# Design review: a minibinder against a Chloroflexota cyclic nucleotide-binding domain protein

The starting design was a helical, 76-residue minibinder that set its second and third helices against strands and loops of a cyclic nucleotide-binding domain-containing protein from Chloroflexota.

Target sequence: MDEKKLQEYINILRRTDVFYDLSQAQLQMVASICSEVEYKMGEIIFEENSAGDELYVIARGEVEILVDPSLVQTTPQPGASGPVTIATLRTGQTFGEVALVDRGLRTASARCASRRARLLVIPRERLITLCDSYPELGYRIMRNVAADLAFKIRGTDLLIREQLLWRPRPMGEPGVR

Starting binder sequence: MSEKSKAIVQLFREKAAAAQNLKELKAAKVEVYEIMDAVGVEDAEEVQDEISLISEVRERELKAAELARKFLSYIQ

The predicted pose of the binder on its target:
């Protein structure tokens, strides 16, 4: 990777929620393990329940996050058979970060929602190795990941409360909403 | 920004304002990106950035409107 591209990646990473508040030297270490990919509108980056071990940073564009409600439901619901967009992420946001902490399958699908999406790609193993080798860097990254996840949980809690609040309850019929 | 690009952005602004829900907003965005590719513009990245900003604002408005409608349904 040449010096000009390395500095470009550093500038992108500095403005992200996961790599915010890192020193120049720390950002340089993360930038050195990044690669770059571009997607066109509608292209799937990864699918729900697939195996995957990459973290993505949106350098430019939009990515939608989708889940299929039918994969968790035991009772069919009319009109709810397909994937639903639960978030649209934009330049400077990160996705796929759950793979850093739970080692499980992808919890959602990711799809390009702009004309082009330019992404930085960070392999989990290389990032974890870097964090293990440099504990100060590892602490800052994991603190940032925890803060990002906490923020996303608060947003989800609000949606859950809104769902509970809005469900109509006609007299005499439990569970009607 | 070129006049063609400004027209494309304005077209999306109008379609986004007309969208009544997130599904229609997404469809409007897809349609405008397809038009953008078909006509060809020199500043495609700048146009995409403007469309993204308009879409983000409209998305927040539509989510707020959906919340208000659900609340009204609850108190009926």

On binder helix 2, Lys26, Lys29 and Asp37 formed salt bridges with target Glu64, Glu62 and Arg115, respectively, while binder Val30 and Tyr33 lay against target Met41. Helix 3 offered acidic side chains to target Arg60 and Arg90, and its far end reached target Leu165 and Trp166.

All structures and outcomes here come from computed predictions, not from measurements. Each trial applied binder mutations to the parent, the best design up to that point.

## 1. p.Asp37Tyr

With p.Asp37Tyr, the design ranked far lower and was set aside. Binder Asp37, on helix 2, had formed a salt bridge with target Arg115, and the variant could not be placed reliably. Lost charge pairing or the bulk of the ring may have been responsible.

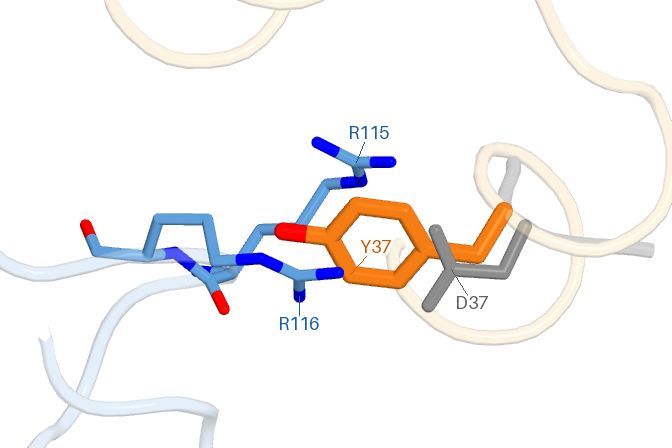
The p.Asp37Tyr variant laid onto the parent's pose near target Arg115 and Arg116, with the old side chain gray, the new one orange and target residues blue. In every panel, a dashed line is a polar contact in that particular model; a bond that most other predictions lack is treated as absent in the text.

## 2. p.Glu45Tyr

Predicted binding was essentially unchanged by p.Glu45Tyr, so the parent stayed. On helix 3, binder Glu45 had paired with target Arg60; tyrosine instead rested against target Arg60 and Arg116 and hydrogen-bonded to target Glu38. Binder Glu46 and Glu56 gained salt bridges to target Arg60 and Arg90, respectively, which may have helped offset the lost pair.

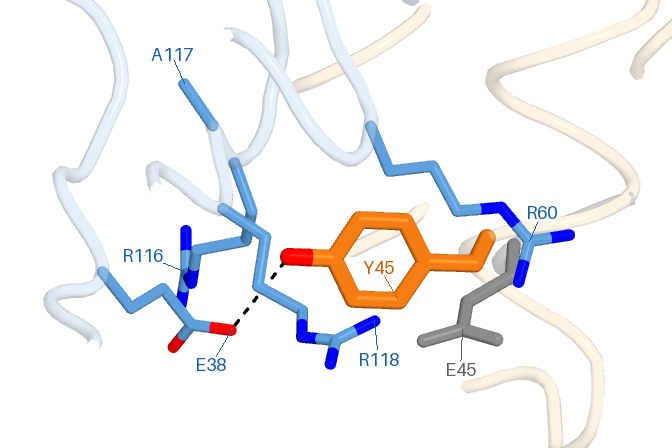
The p.Glu45Tyr site with target Glu38, Arg60 and Arg116.

## 3. p.Leu72Glu

The modelled interface improved with p.Leu72Glu, which was carried forward. Neither side chain at this position, late in helix 3, kept contact with the target, so direct contacts did not explain the gain.

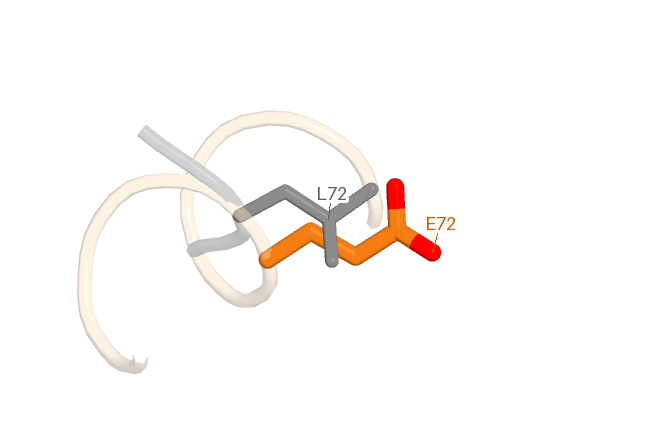
The p.Leu72Glu site, with no target residue near enough to draw.

## 4. p.Leu67Ala

The mutation p.Leu67Ala left the ranking about level and was not retained. Binder Leu67, on helix 3, had leaned on target Glu162, whereas alanine made no lasting contact. That interaction apparently contributed little.

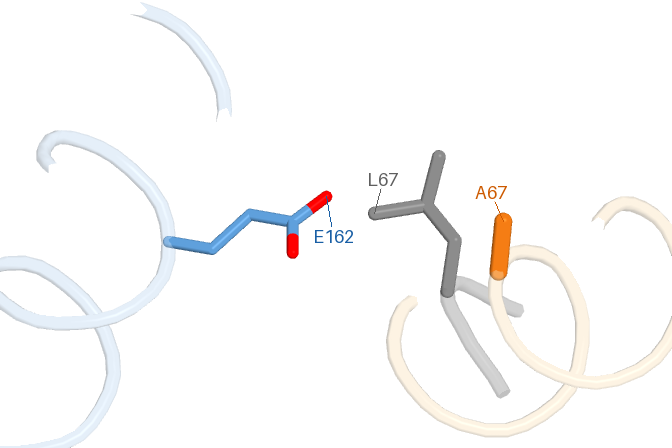
The p.Leu67Ala site beside target Glu162.

## 5. p.Leu67Ala and p.Phe71Tyr

Together, p.Leu67Ala and p.Phe71Tyr made no appreciable difference to expected affinity, and neither was kept. The contact with target Glu162 disappeared again. At binder position 71, neither ring engaged the target consistently, so the added hydroxyl had no steady partner there.

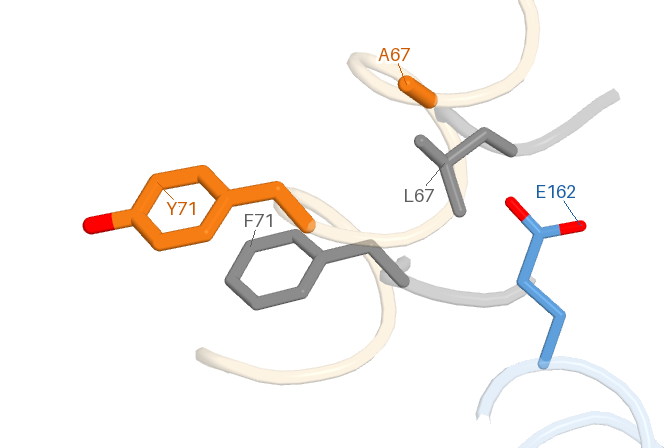
The p.Leu67Ala and p.Phe71Tyr sites with target Glu162.

## 6. p.Glu34Gly, p.Ser52Val and p.Tyr74Lys

Predicted binding was stronger with p.Glu34Gly, p.Ser52Val and p.Tyr74Lys, and this variant became the parent. Binder position 34, on helix 2, had no stable target contact in either form. On helix 3, valine gave up the hydrogen bond from binder Ser52 to target Glu62 but nestled against both that glutamate and target Arg90.

Binder Tyr74 had lain along target Leu165 through Arg169; lysine covered only Leu165 through Arg167, adding a hydrogen bond to the Leu165 backbone. A close approach of like charges between binder Lys29 and target Arg90 also vanished. This trial alone could not apportion the credit.

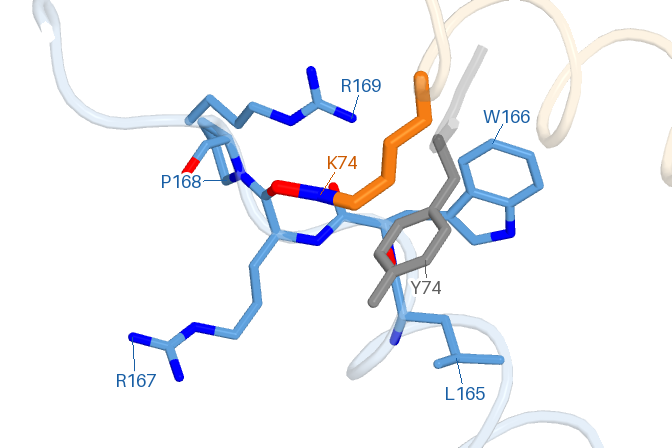
The p.Tyr74Lys site along target Leu165 through Arg169.

## 7. p.Gln48Asn, p.Leu67Ala and p.Lys70Arg

Combining p.Gln48Asn, p.Leu67Ala and p.Lys70Arg lowered the ranking sharply, and the parent stood. No dependable binding arrangement emerged. Binder Gln48, on helix 3, had hydrogen-bonded to the backbone of target Arg115 and Arg116, which the shorter asparagine might not reach. Alanine at binder position 67 had been tolerated earlier, but replacing binder Lys70, which had touched target Trp166, could also have mattered.

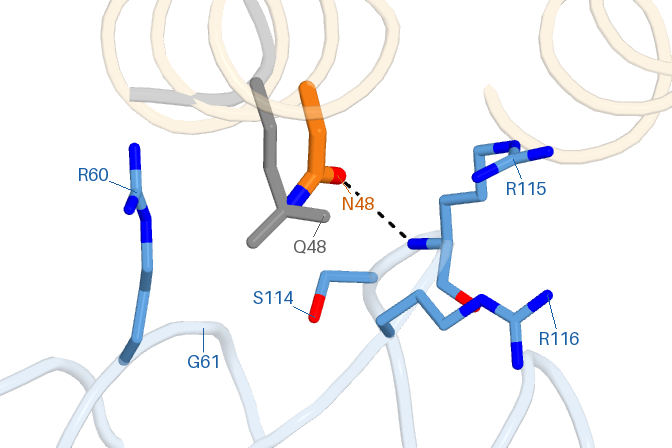
The p.Gln48Asn site with target Ser114, Arg115 and Arg116.

## 8. p.Lys26Tyr, p.Glu45Phe and p.Glu59Lys

The set p.Lys26Tyr, p.Glu45Phe and p.Glu59Lys was expected to reduce affinity greatly and was dropped. The original residues had formed salt bridges with target Glu64, Arg60 and Arg90, respectively, and the variant's placement was uncertain. Removing those pairs while putting a positive charge near target Arg90 plausibly spoiled the electrostatic match, though the individual effects were not separated.

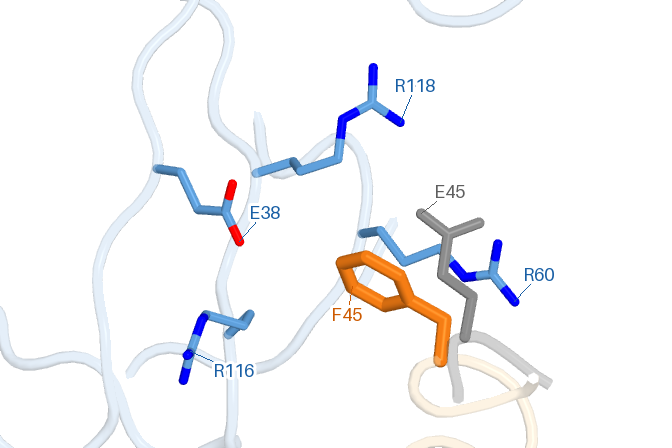
The p.Glu45Phe site with target Glu38, Arg60, Arg116 and Arg118.

## 9. p.Ala44Pro and p.Lys74Tyr

The variant with p.Ala44Pro and p.Lys74Tyr ranked higher and took over as parent. Binder position 44 only grazed target Arg115, before and after. The restored binder Tyr74 merely brushed target Trp166, without lysine's hydrogen bond, so these contacts did not account for the improvement. Proline may have stabilized the beginning of helix 3, but it was not tested alone.

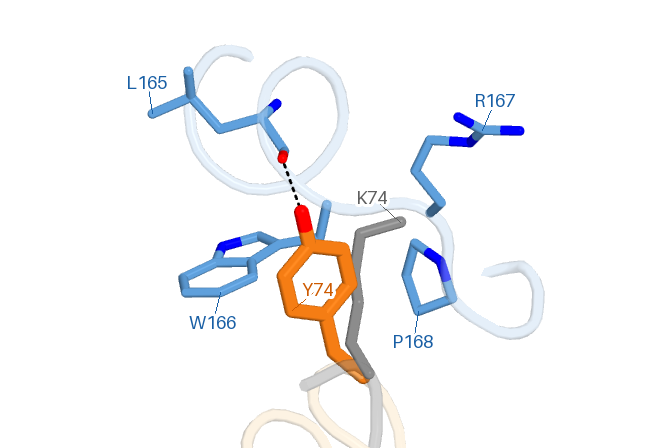
The p.Lys74Tyr site near target Leu165 through Pro168.

## 10. p.Val52Phe

Predicted binding became far weaker with p.Val52Phe, and valine was retained. Binder Val52 had fitted against target Glu62 and Arg90, whereas the variant found no convincing position on the target. The aromatic ring was probably too large for that space.

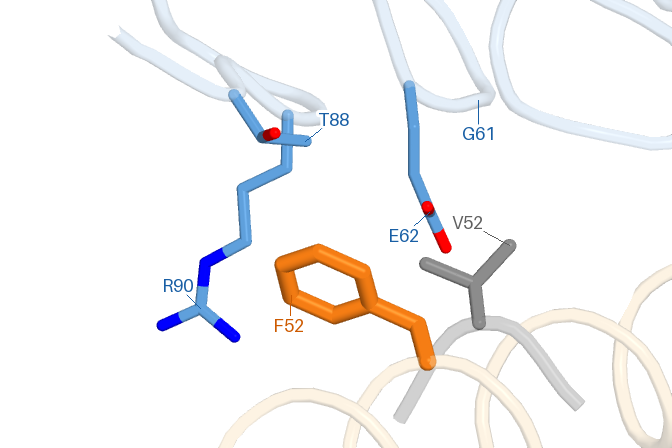
The p.Val52Phe site with target Gly61, Glu62, Thr88 and Arg90.

## 11. p.Gln48Ala and p.Tyr74Phe

The pair p.Gln48Ala and p.Tyr74Phe ranked far below the parent and was discarded. The complex could not be modelled with confidence. Alanine lacks the amide through which binder Gln48 had held the backbone of target Arg115 and Arg116, while binder Tyr74 had scarcely met target Trp166. Losing glutamine was therefore the likelier cause, although it was not isolated.

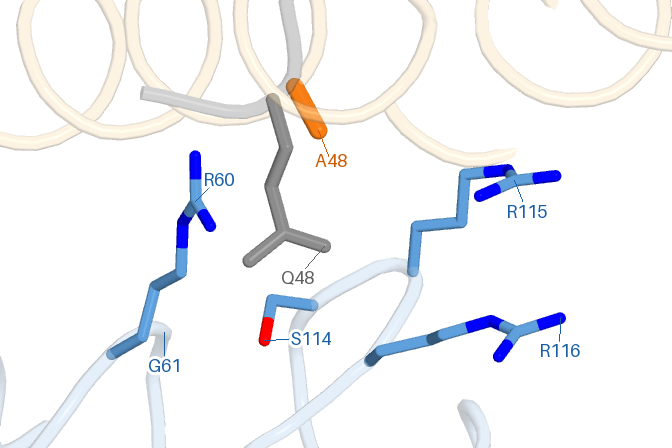
The p.Gln48Ala site with target Ser114, Arg115 and Arg116.

## 12. p.Lys29Ser and p.Val52Thr

The modelled interface deteriorated with p.Lys29Ser and p.Val52Thr, leaving the parent in place. Binder Lys29 had paired with target Glu62 and hydrogen-bonded to the target Ala113 backbone; serine only skimmed target Met41. Threonine, similar to valine in shape but more polar, kept contact with target Glu62 and lost target Arg90. Either loss could have outweighed a new contact between binder Tyr74 and target Leu165.

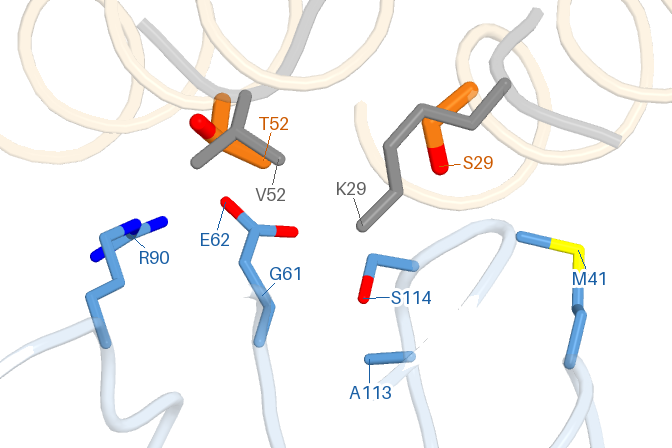
The p.Val52Thr and p.Lys29Ser sites with target Met41, Glu62, Arg90 and Ala113.

## 13. p.Ser73Glu

Expected affinity held about steady with p.Ser73Glu, which was not adopted. Near the end of helix 3, neither serine nor glutamate had a persistent target partner, consistent with the added charge mattering little.

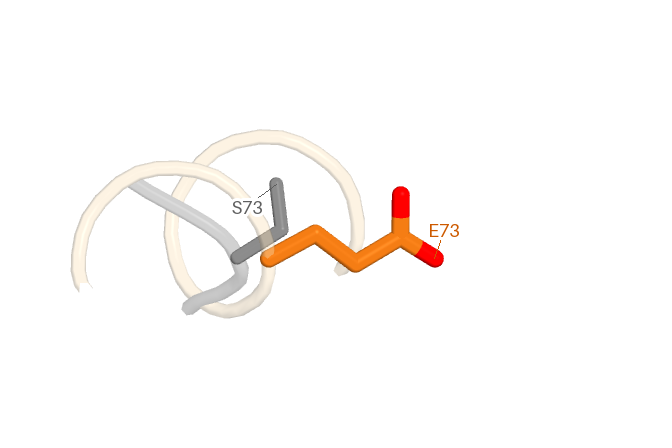
The p.Ser73Glu site, with the parent laid onto the new pose and no target residue near enough to draw.

## 14. p.Lys29Asn, p.Asp49Trp and p.Ser73Asp

Introducing p.Lys29Asn, p.Asp49Trp and p.Ser73Asp made predicted binding much weaker, and none was kept. The variant had no trustworthy docking geometry. Binder Lys29 and Asp49 had formed salt bridges with target Glu62 and Arg60, respectively, which neutral replacements could not supply, and tryptophan added considerable bulk. These were likelier causes than the change at binder Ser73, which had no regular target contact.

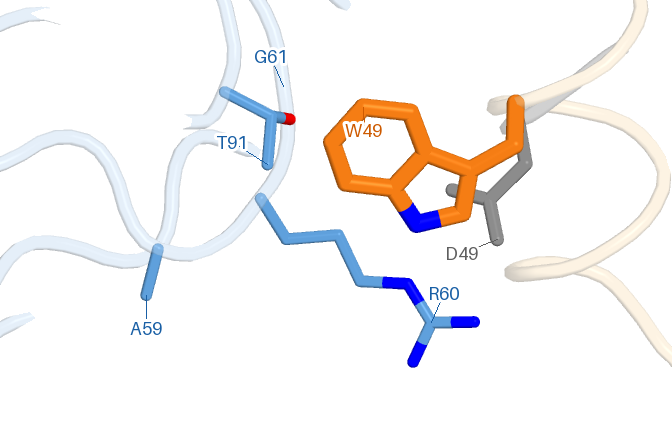
The p.Asp49Trp site, with the variant laid onto the parent's pose near target Arg60, Gly61 and Thr91.

## 15. p.Val52Ser

The reversion p.Val52Ser ranked far lower, so valine stayed. Serine recovered its hydrogen bond to target Glu62 but lost the packing against target Arg90. This single mutation isolated valine's value in this parent, and suggested that a snug nonpolar fit was worth more here than a hydrogen bond.

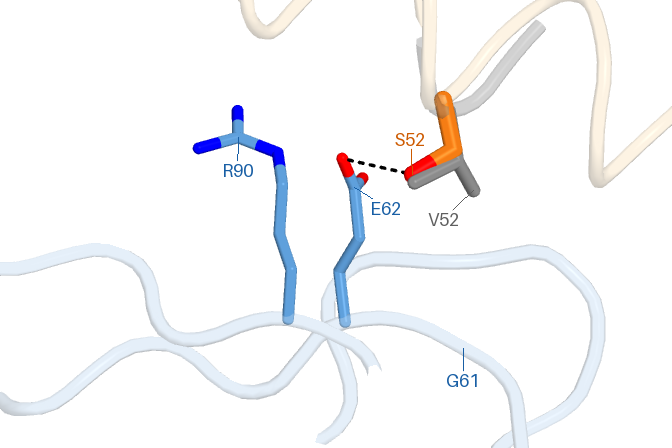
The p.Val52Ser site with target Gly61, Glu62 and Arg90.

## 16. p.Pro44Ala, p.Val52Ser and p.Leu67Lys

With p.Pro44Ala, p.Val52Ser and p.Leu67Lys, the modelled interface deteriorated severely, and the parent was kept. Binder position 44 remained at the fringe of target Arg115, and binder Ser52 again traded contact with target Arg90 for a hydrogen bond to target Glu62. Binder Leu67 had no steady contact in this parent, whereas lysine formed a salt bridge with target Glu162. That pair did not rescue the design, whose decline the serine alone could plausibly explain.

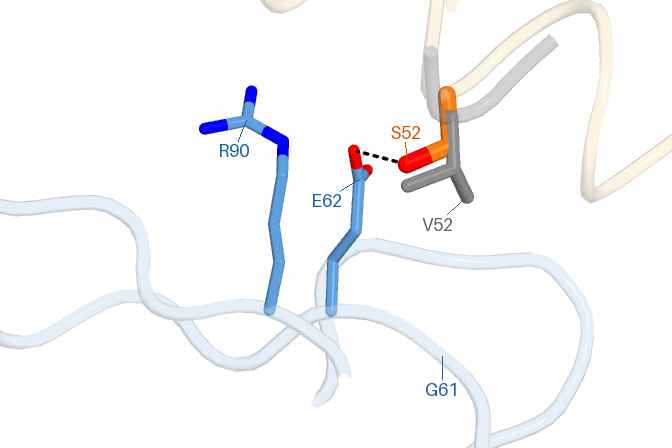
The p.Val52Ser site in the combined variant, beside target Gly61, Glu62 and Arg90.

## 17. p.Ser73Gln

The ranking hardly moved with p.Ser73Gln, and the parent remained. Neither serine nor glutamine held a contact with the target, echoing the result for glutamate at this position.

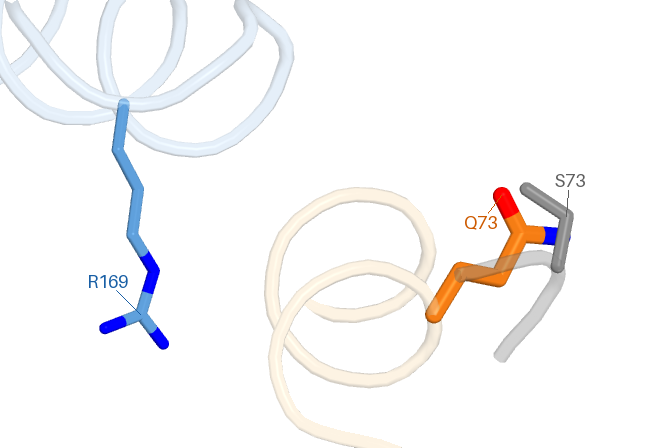
The p.Ser73Gln site near target Arg169.

## The final design

The best design was the trial 9 variant, which differed from the start by p.Glu34Gly, p.Ala44Pro, p.Ser52Val and p.Leu72Glu. It ranked far higher than the starting design, and its interface was predicted with confidence.

Final binder sequence: MSEKSKAIVQLFREKAAAAQNLKELKAAKVEVYGIMDAVGVEDPEEVQDEIVLISEVRERELKAAELARKFESYIQ

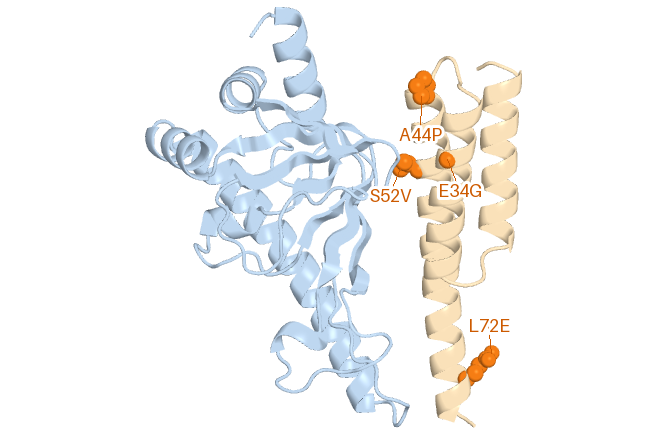
The whole final complex, with the target pale blue, the binder pale orange and side chains that differ from the start as orange spheres.

## What this target wants from a binder

The predictions favored a binder that complemented the charges on the target's strands and adjoining loop. Binder Lys26 and Lys29 met target Glu64 and Glu62. Acidic binder residues met the target's arginines: Asp37 for Arg115, Glu45 and Asp49 for Arg60, and Glu59 for Arg90. Position 45 also accepted tyrosine. Binder Val30, Tyr33 and Met36 supplied packing around target Met41 and Arg115, but were never varied.

The clearest preference was for a compact nonpolar side chain, valine, at binder position 52, against target Glu62 and Arg90. Glutamine also appeared favored at binder position 48, where it reached the target's loop backbone, although that evidence came only from combined mutations.

The far end of helix 3 was more permissive. Binder Phe71 rested on target Trp166 in the final model, and binder positions 67 and 73 tolerated substitution. Glutamate was favored over leucine at binder position 72, for reasons the contacts did not reveal.

The predictions argued against serine or phenylalanine at binder position 52, tyrosine at 37, and combinations that shortened Gln48 or Lys29 or stripped away several salt bridges together.